Client: How does a small helical binder grip a surface where aromatic rings, lysines and polar loops lie side by side? It has to cover greasy patches while replacing the water it strips from polar groups. The target is glutathione peroxidase: MAIYDYTVKDATGNPVSLEAYRGKVLLIVNTATGCGFTPQYEGLENLYQQFQAKGFEILDFPCNQFGNQAPGSNAEIQEFCQLRYHTTFKTFAKIEVNGENAEPLYQFLKTEKKGIGSAIKWNFTKFVVDRNGNIVKRFASATTPEKIADTITQLL

The starting minibinder is: RSREEFLAALRAFVAVYRRYKDTDIEAVLEALDDFLYFVDKNNPEYLDLVAGDPESAAELYERLR

In silico complex, binder last:
Amino acid sequence: MAIYDYTVKDATGNPVSLEAYRGKVLLIVNTATGCGFTPQYEGLENLYQQFQAKGFEILDFPCNQFGNQAPGSNAEIQEFCQLRYHTTFKTFAKIEVNGENAEPLYQFLKTEKKGIGSAIKWNFTKFVVDRNGNIVKRFASATTPEKIADTITQLL
Amino acid sequence: RSREEFLAALRAFVAVYRRYKDTDIEAVLEALDDFLYFVDKNNPEYLDLVAGDPESAAELYERLR
Repeated sequence: MAIYDYTVKDATGNPVSLEAYRGKVLLIVNTATGCGFTPQYEGLENLYQQFQAKGFEILDFPCNQFGNQAPGSNAEIQEFCQLRYHTTFKTFAKIEVNGENAEPLYQFLKTEKKGIGSAIKWNFTKFVVDRNGNIVKRFASATTPEKIADTITQLL
Repeated sequence: RSREEFLAALRAFVAVYRRYKDTDIEAVLEALDDFLYFVDKNNPEYLDLVAGDPESAAELYERLR
């Protein structure tokens, strides 16, 4: 399967095919609203503003599996991101990223580009996808969005 | 005990931090992820103590040892 064969749900539960993102450089991130890394939303928005017009998209997937740090409904999470961090990139429905109920997209991401161990380890793990749908890099949670800018530039 | 297990895991992270902080920051960041993953699974009562940056997380050991 290719990454564009996957379908995910937006914050209102509507299906979104990743085919809509064909030809773009993607940053796929699992996030949390109550994490020590939550201020990274600011850096993610800065990346989006810098590169989105050149064919860059951020796909944000809230996940409550690490420290229970993303509580609340999809609507509450979306409101938090918009009001606290003024994000303009797409925040999808909350998902699981590990275990038997993990989102199929994340099962794919973990098998195509492995870090140390295949499991997602914490909030704000990042995957970068090139314009052809190849997963080219996985970044650890503490890697700030600013450190990813060079990789995005090279793929654009 | 949970405290002893937490301190042992923290000490293991600190060893990686001290060895690699100036030569291989990516190894340090991955070790921090592994430490957070361990604490969340085994000693979640200590999660609030762990800072999200490697230096602050490593300094925690000195306060608790």

Consultant: Bear in mind that every structure and every shift in binding here is computed, with no measurement to confirm it. The starting design docks mainly through helix 2. Its Glu26 and Asp34 pair with target Lys137 and Lys121, while its Leu36, Asp40 and Leu47 gather around target Trp122.

Client: What does Glu26 to Tyr do in helix 2?

Consultant: Predicted binding is weaker. Glutamate forms a salt bridge with target Lys137, whereas tyrosine only brushes target Thr143 and Lys147. Binder Leu36 gains contact with target Phe37, but binder Tyr37 loses target Phe66. The neutral ring probably cannot make up for the charge pair. The start remains the working design.

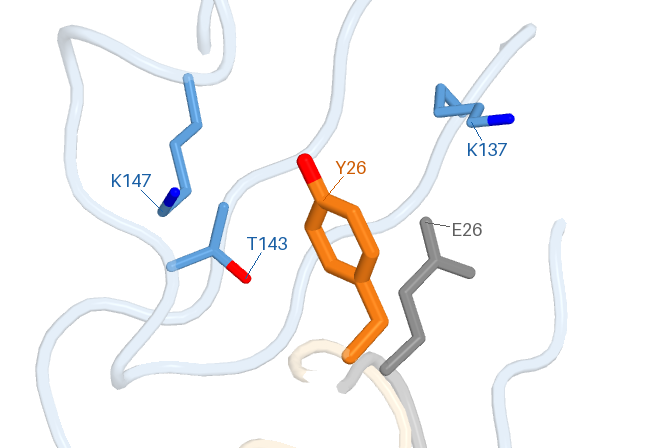
Glu26 to Tyr, with the old side chain gray, the new one orange, and target Lys137, Thr143 and Lys147 blue. The close-ups each come from a single predicted structure, whose polar contacts are dashed; a bond that most other predictions lack is treated as absent in the text.

Client: And Leu29 to Val with Tyr37 to Val, on the same helix?

Consultant: That ranks far lower and is dropped. Leu29 rests against target Ala142 and Thr143, and Tyr37 against target Phe66 and Lys121, but the variant cannot be placed reliably. Valine is short and branches close to the backbone, which may cost both reach and helix stability. Either substitution could be responsible.

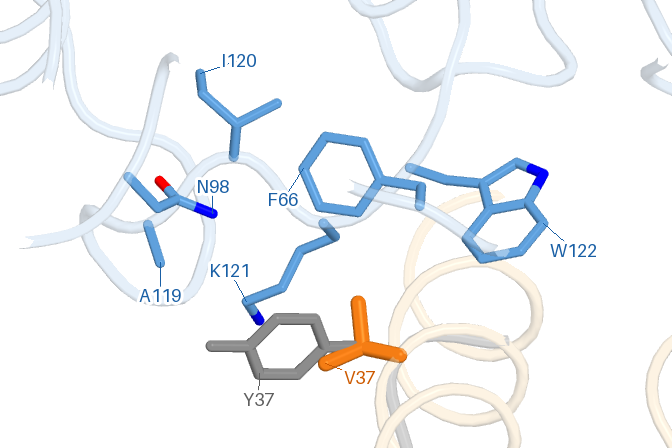
Tyr37 to Val, overlaid on the earlier pose, near target Phe66, Lys121 and Trp122.

Client: What about Leu29 to Asn?

Consultant: Predicted affinity rises. Asparagine keeps leucine's contact with target Ala142 and hydrogen bonds to target Thr143, where leucine offers only packing. A small amide seems to suit this partly polar spot. Asn29 enters the working design.

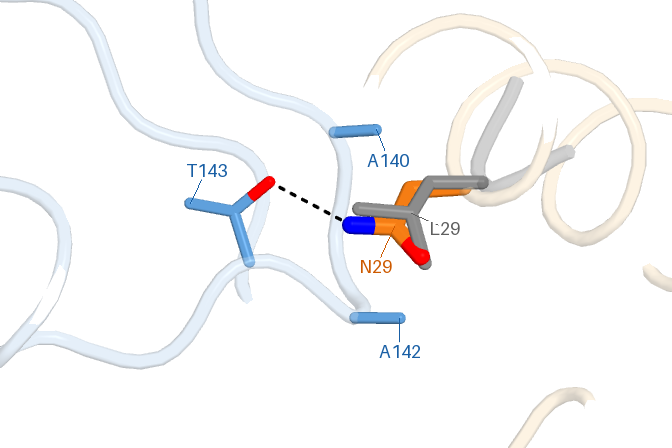
Leu29 to Asn beside target Ala140, Ala142 and Thr143.

Client: How do Glu30 to Gln and Asp33 to Glu fare together in helix 2?

Consultant: Predicted binding is far weaker, so neither stays. Glu30 lies against target Ile116, while Asp33 nestles among target Lys121, Ala140 and Ser141, hydrogen bonding to the serine's backbone and side chain. The variant has no dependable docking. Glutamate's extra carbon may push the acid out of that network, though this round cannot separate the two substitutions.

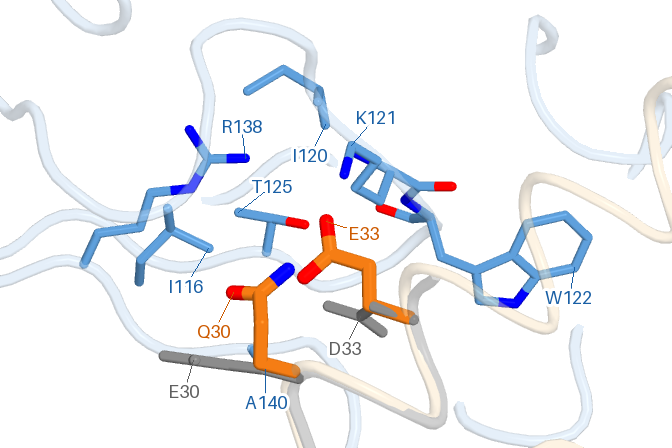
Asp33 to Glu and Glu30 to Gln, overlaid on the earlier pose, near target Ile116, Lys121 and Ala140.

Client: What happens with Asn29 to Ile?

Consultant: Predicted affinity falls sharply, and Asn29 stays. Isoleucine cannot offer asparagine's hydrogen bond to target Thr143, and its branching may fit poorly beside target Ala142. That is an inference, since the variant's placement is too uncertain to read contacts from.

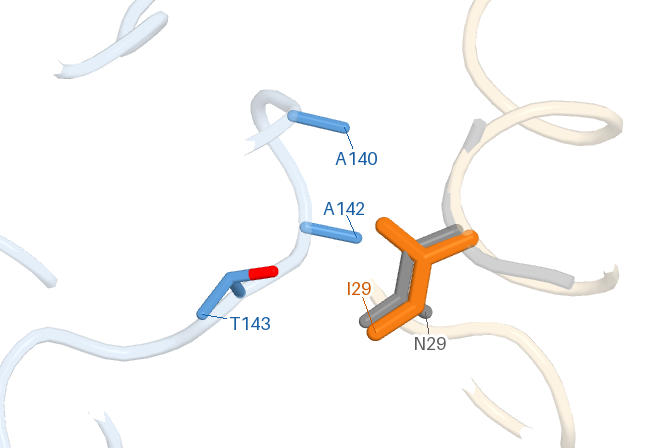
Asn29 to Ile with target Ala140, Ala142 and Thr143.

Client: And Asn29 to Gln?

Consultant: It ranks lower. Glutamine still hydrogen bonds to target Thr143, but leans on that threonine instead of target Ala142. Length apparently matters along with the amide, so the working design keeps asparagine.

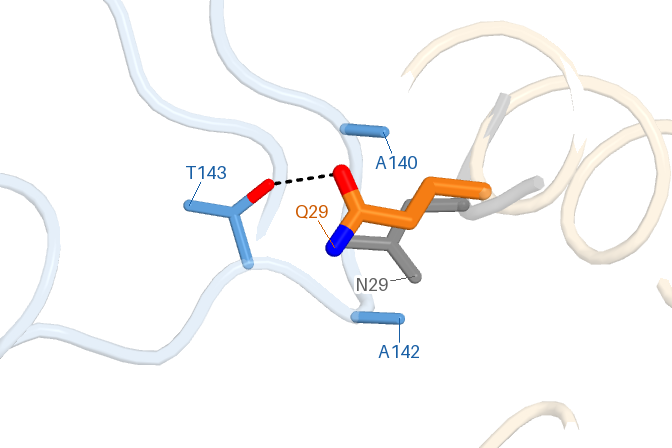
Asn29 to Gln near target Ala140, Ala142 and Thr143.

Client: What comes of Ile25 to Glu with Leu32 to His, both in helix 2?

Consultant: Predicted binding is stronger. Ile25 has no lasting partner, whereas Glu25 forms a salt bridge with target Lys147. Leu32 only grazes target Phe37 and Ala142, whereas His32 settles against that phenylalanine. Binder Pro54 also gains contact with target Ala142. Charge pairing and ring packing could each help, but their shares are unknown. Both substitutions carry forward.

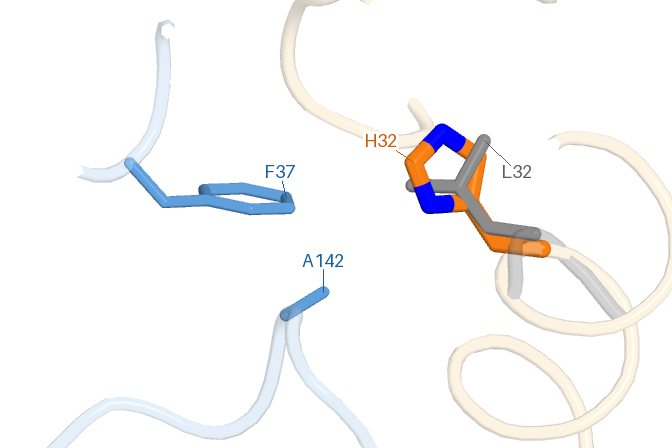
Leu32 to His beside target Phe37 and Ala142.

Client: How about Asp40 to Thr in helix 2 with Leu47 to Phe in helix 3?

Consultant: The pair ranks far lower and is set aside. Threonine retains contact with target Trp122 but loses aspartate's hydrogen bond to the backbone of target Gly67. Phenylalanine meets that glycine, giving up leucine's contact with the tryptophan. Either loss, or both, could explain the result.

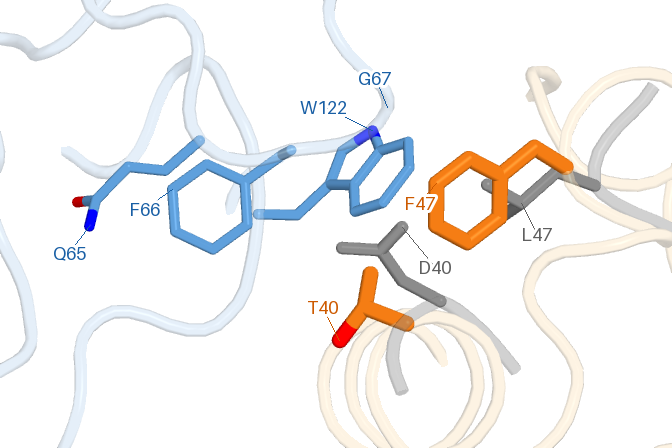
Asp40 to Thr and Leu47 to Phe among target Gln65, Phe66, Gly67 and Trp122.

Client: What does the binder's Tyr37 to Phe do?

Consultant: Predicted affinity is about the same. In this working design tyrosine lies against target Lys121, and phenylalanine touches both that lysine and target Phe66. The hydroxyl looks dispensable, but with no clear gain Tyr37 stays.

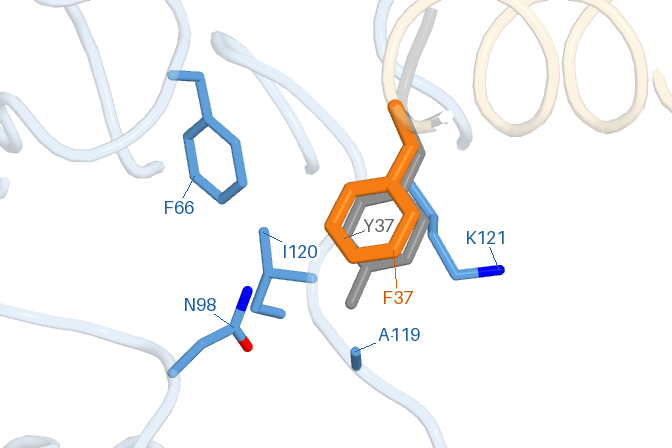
Tyr37 to Phe near target Phe66, Asn98 and Lys121.

Client: And Glu26 to Asp with Asp33 to Pro?

Consultant: Predicted affinity is much lower, and both are discarded. The shorter acid at 26 no longer reaches target Lys137. Proline loses the hydrogen bonds to target Ser141 and only skims its surroundings. Binder Tyr37 also leaves target Lys121, although binder Glu30 gains target Ile116. Proline may distort helix 2 as well, but neither substitution is isolated.

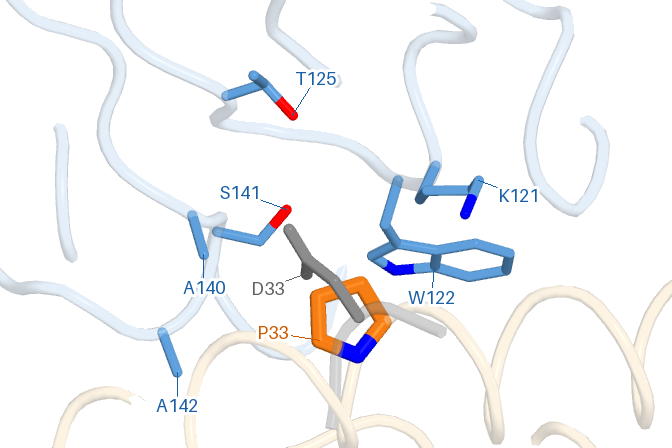
Asp33 to Pro with target Lys121, Trp122, Ala140 and Ser141.

Client: What about Ala51 to Asp, in the loop after helix 3?

Consultant: This ranks higher. Alanine scarcely reaches target Gly36, while aspartate hydrogen bonds to that glycine's backbone and to target Gln69. The carboxylate plausibly anchors the loop to donors that a methyl group cannot use. Asp51 joins the working design.

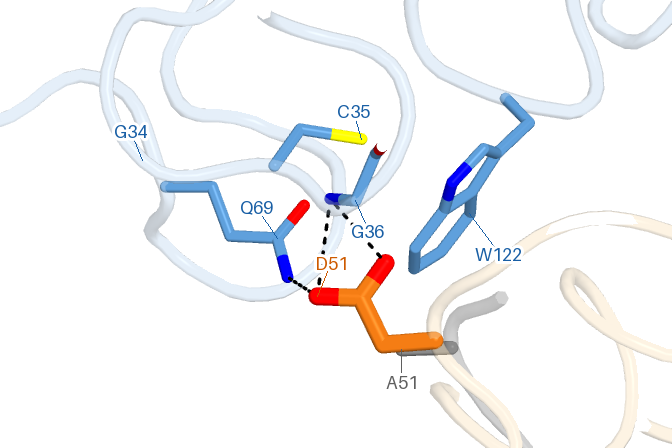
Ala51 to Asp near target Cys35, Gly36 and Gln69.

Client: And Asp53 to Ser in that loop?

Consultant: Predicted binding is weaker, so Asp53 stays. Either side chain makes only glancing contact with target Phe37. Binder Asp40 loses its packing against target Phe66, but the contacts give no clear explanation.

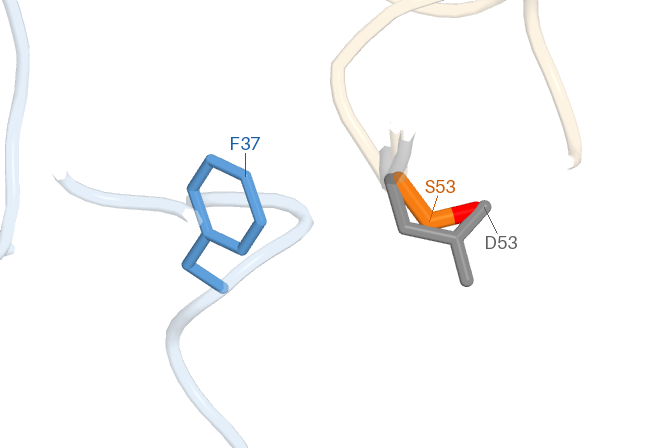
Asp53 to Ser beside target Phe37.

Client: What if Asp53 to Ser comes with Glu59 to Ala in helix 4?

Consultant: That also ranks lower than the working design and is dropped. Position 53 still just grazes target Phe37, and position 59 has no stable target contact either way. The contacts leave this unexplained.

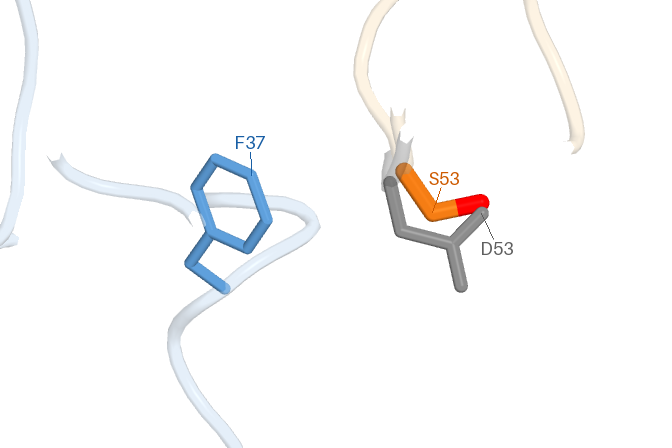
Asp53 to Ser with target Phe37 drawn.

Client: How does Glu55 to Asp fare in helix 4?

Consultant: Predicted binding is essentially unchanged, and Glu55 stays. Neither acid engages the target steadily. Elsewhere, binder Glu26 trades its salt bridge for packing against target Phe139 and hydrogen bonds to target Thr143 and the Ala140 backbone, while binder Asp40 leaves target Phe66.

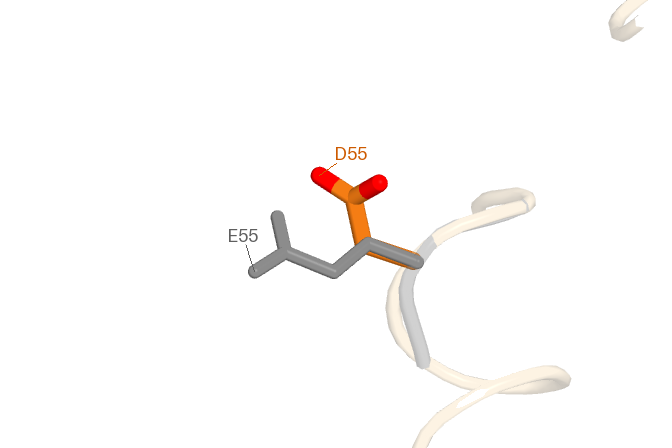
Glu55 to Asp, with no target residue close enough to draw.

Client: And Phe35 to Leu in helix 2?

Consultant: Predicted affinity falls, so Phe35 is retained. Neither residue has a steady target partner. Binder Glu26 and Asp40 shift just as in the previous, neutral round, so those shifts hardly explain it. The ring may support the binder's own fold.

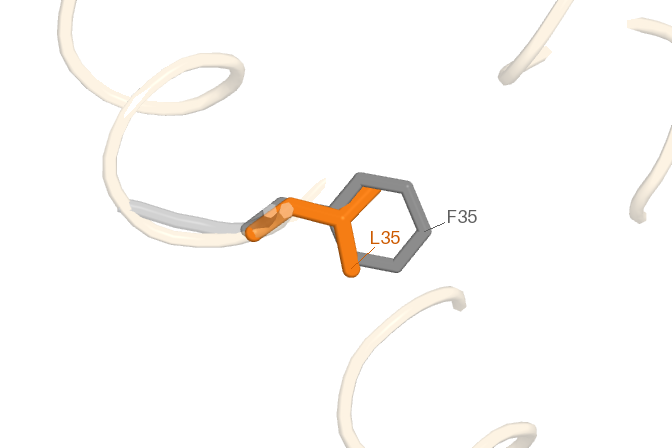
Phe35 to Leu, with no target residue within drawing distance.

Client: What about Ala27 to Arg with Tyr37 to Phe, both in helix 2?

Consultant: They rank about level with the working design and are not adopted. Position 27 makes no lasting target contact before or after, and either ring at 37 lies against target Phe66 and Lys121. Binder Glu26 loses its salt bridge and binder Asp40 its contact with target Phe66, at no evident net cost.

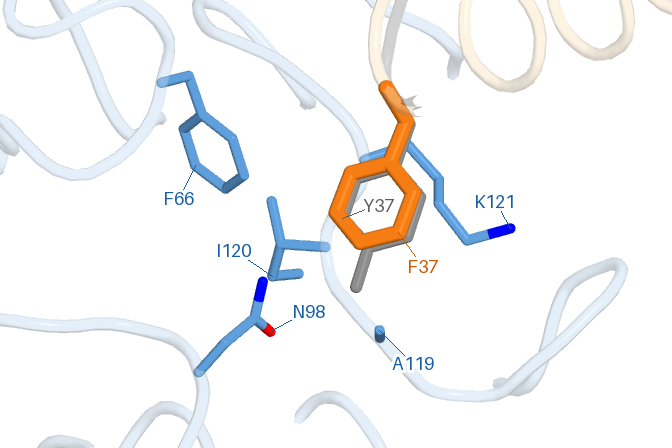
Tyr37 to Phe among target Phe66, Ile120 and Lys121.

Client: And Tyr37 to Phe with Asp53 to Ser?

Consultant: Predicted affinity is lower, and neither is kept. The ring still meets target Phe66 and Lys121, and position 53 still brushes target Phe37. Serine is the likelier cause, since alone it ranks lower while the ring swap is neutral, though the contacts do not show why.

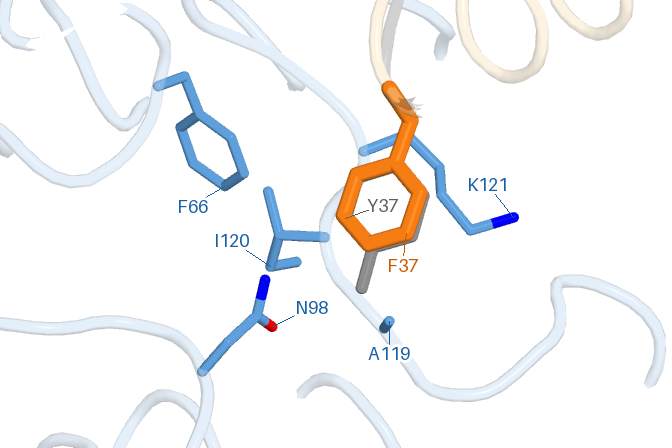
Tyr37 to Phe beside target Phe66, Ala119 and Lys121.

Client: What does Lys21 to Arg do, in the loop before helix 2?

Consultant: The ranking hardly moves, and Lys21 stays. Both side chains are positive, and neither holds a target contact. Binder Glu26 and Asp40 rearrange as they do with Glu55 to Asp.

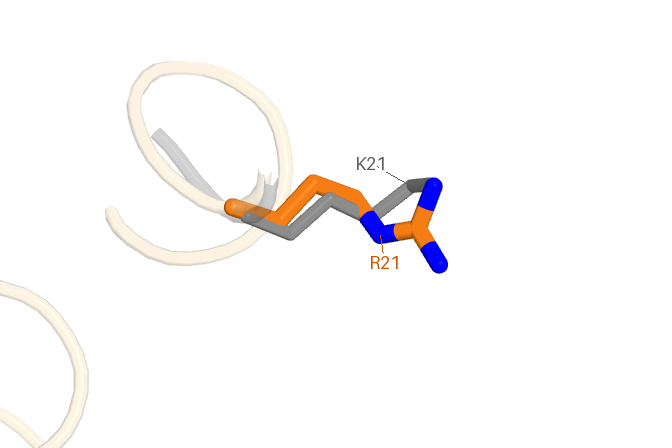
Lys21 to Arg, with no target residue near enough to show.

Client: Which design comes out best overall?

Consultant: The one carrying Ile25 to Glu, Leu29 to Asn, Leu32 to His and Ala51 to Asp. It ranks far higher than the start, and its interface is predicted with confidence: RSREEFLAALRAFVAVYRRYKDTDEEAVNEAHDDFLYFVDKNNPEYLDLVDGDPESAAELYERLR

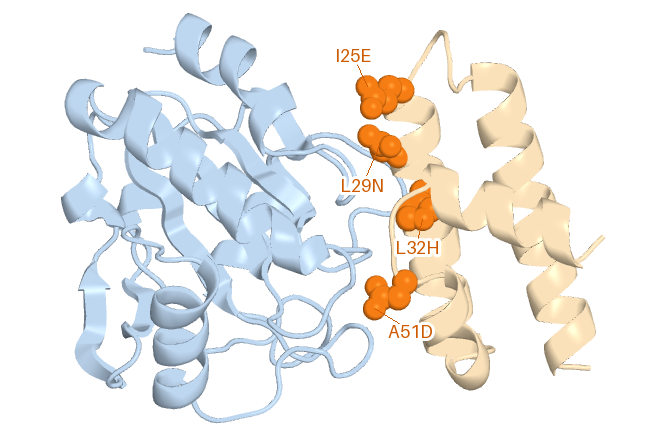
The whole final complex, with the target pale blue, the binder pale orange and side chains that differ from the start as orange spheres.

Client: So what does this target want from a binder?

Consultant: The predictions favor a helix with acids facing the target's lysines: Glu25 for Lys147, Glu26 for Lys137 and Asp34 for Lys121, though the Glu26 pairing comes and goes. They also favor short polar side chains for hydrogen bonding, with Asn29 at target Thr143, Asp33 at target Ser141, Asp40 at target Gly67, and Asp51 at target Gly36 and Gln69.

The target's aromatic rings are covered by the binder's Leu36 and Leu47 on Trp122, its His32 on Phe37, and its tyrosine or phenylalanine at 37 on Phe66. Binder Phe35 and Asp53 are worth keeping despite little direct contact.

The predictions disfavor tyrosine at 26, isoleucine or glutamine in place of Asn29, leucine at 35 and serine at 53. On the evidence of paired substitutions only, they also warn against valines at 29 and 37, glutamate or proline at 33, and threonine at 40 with phenylalanine at 47.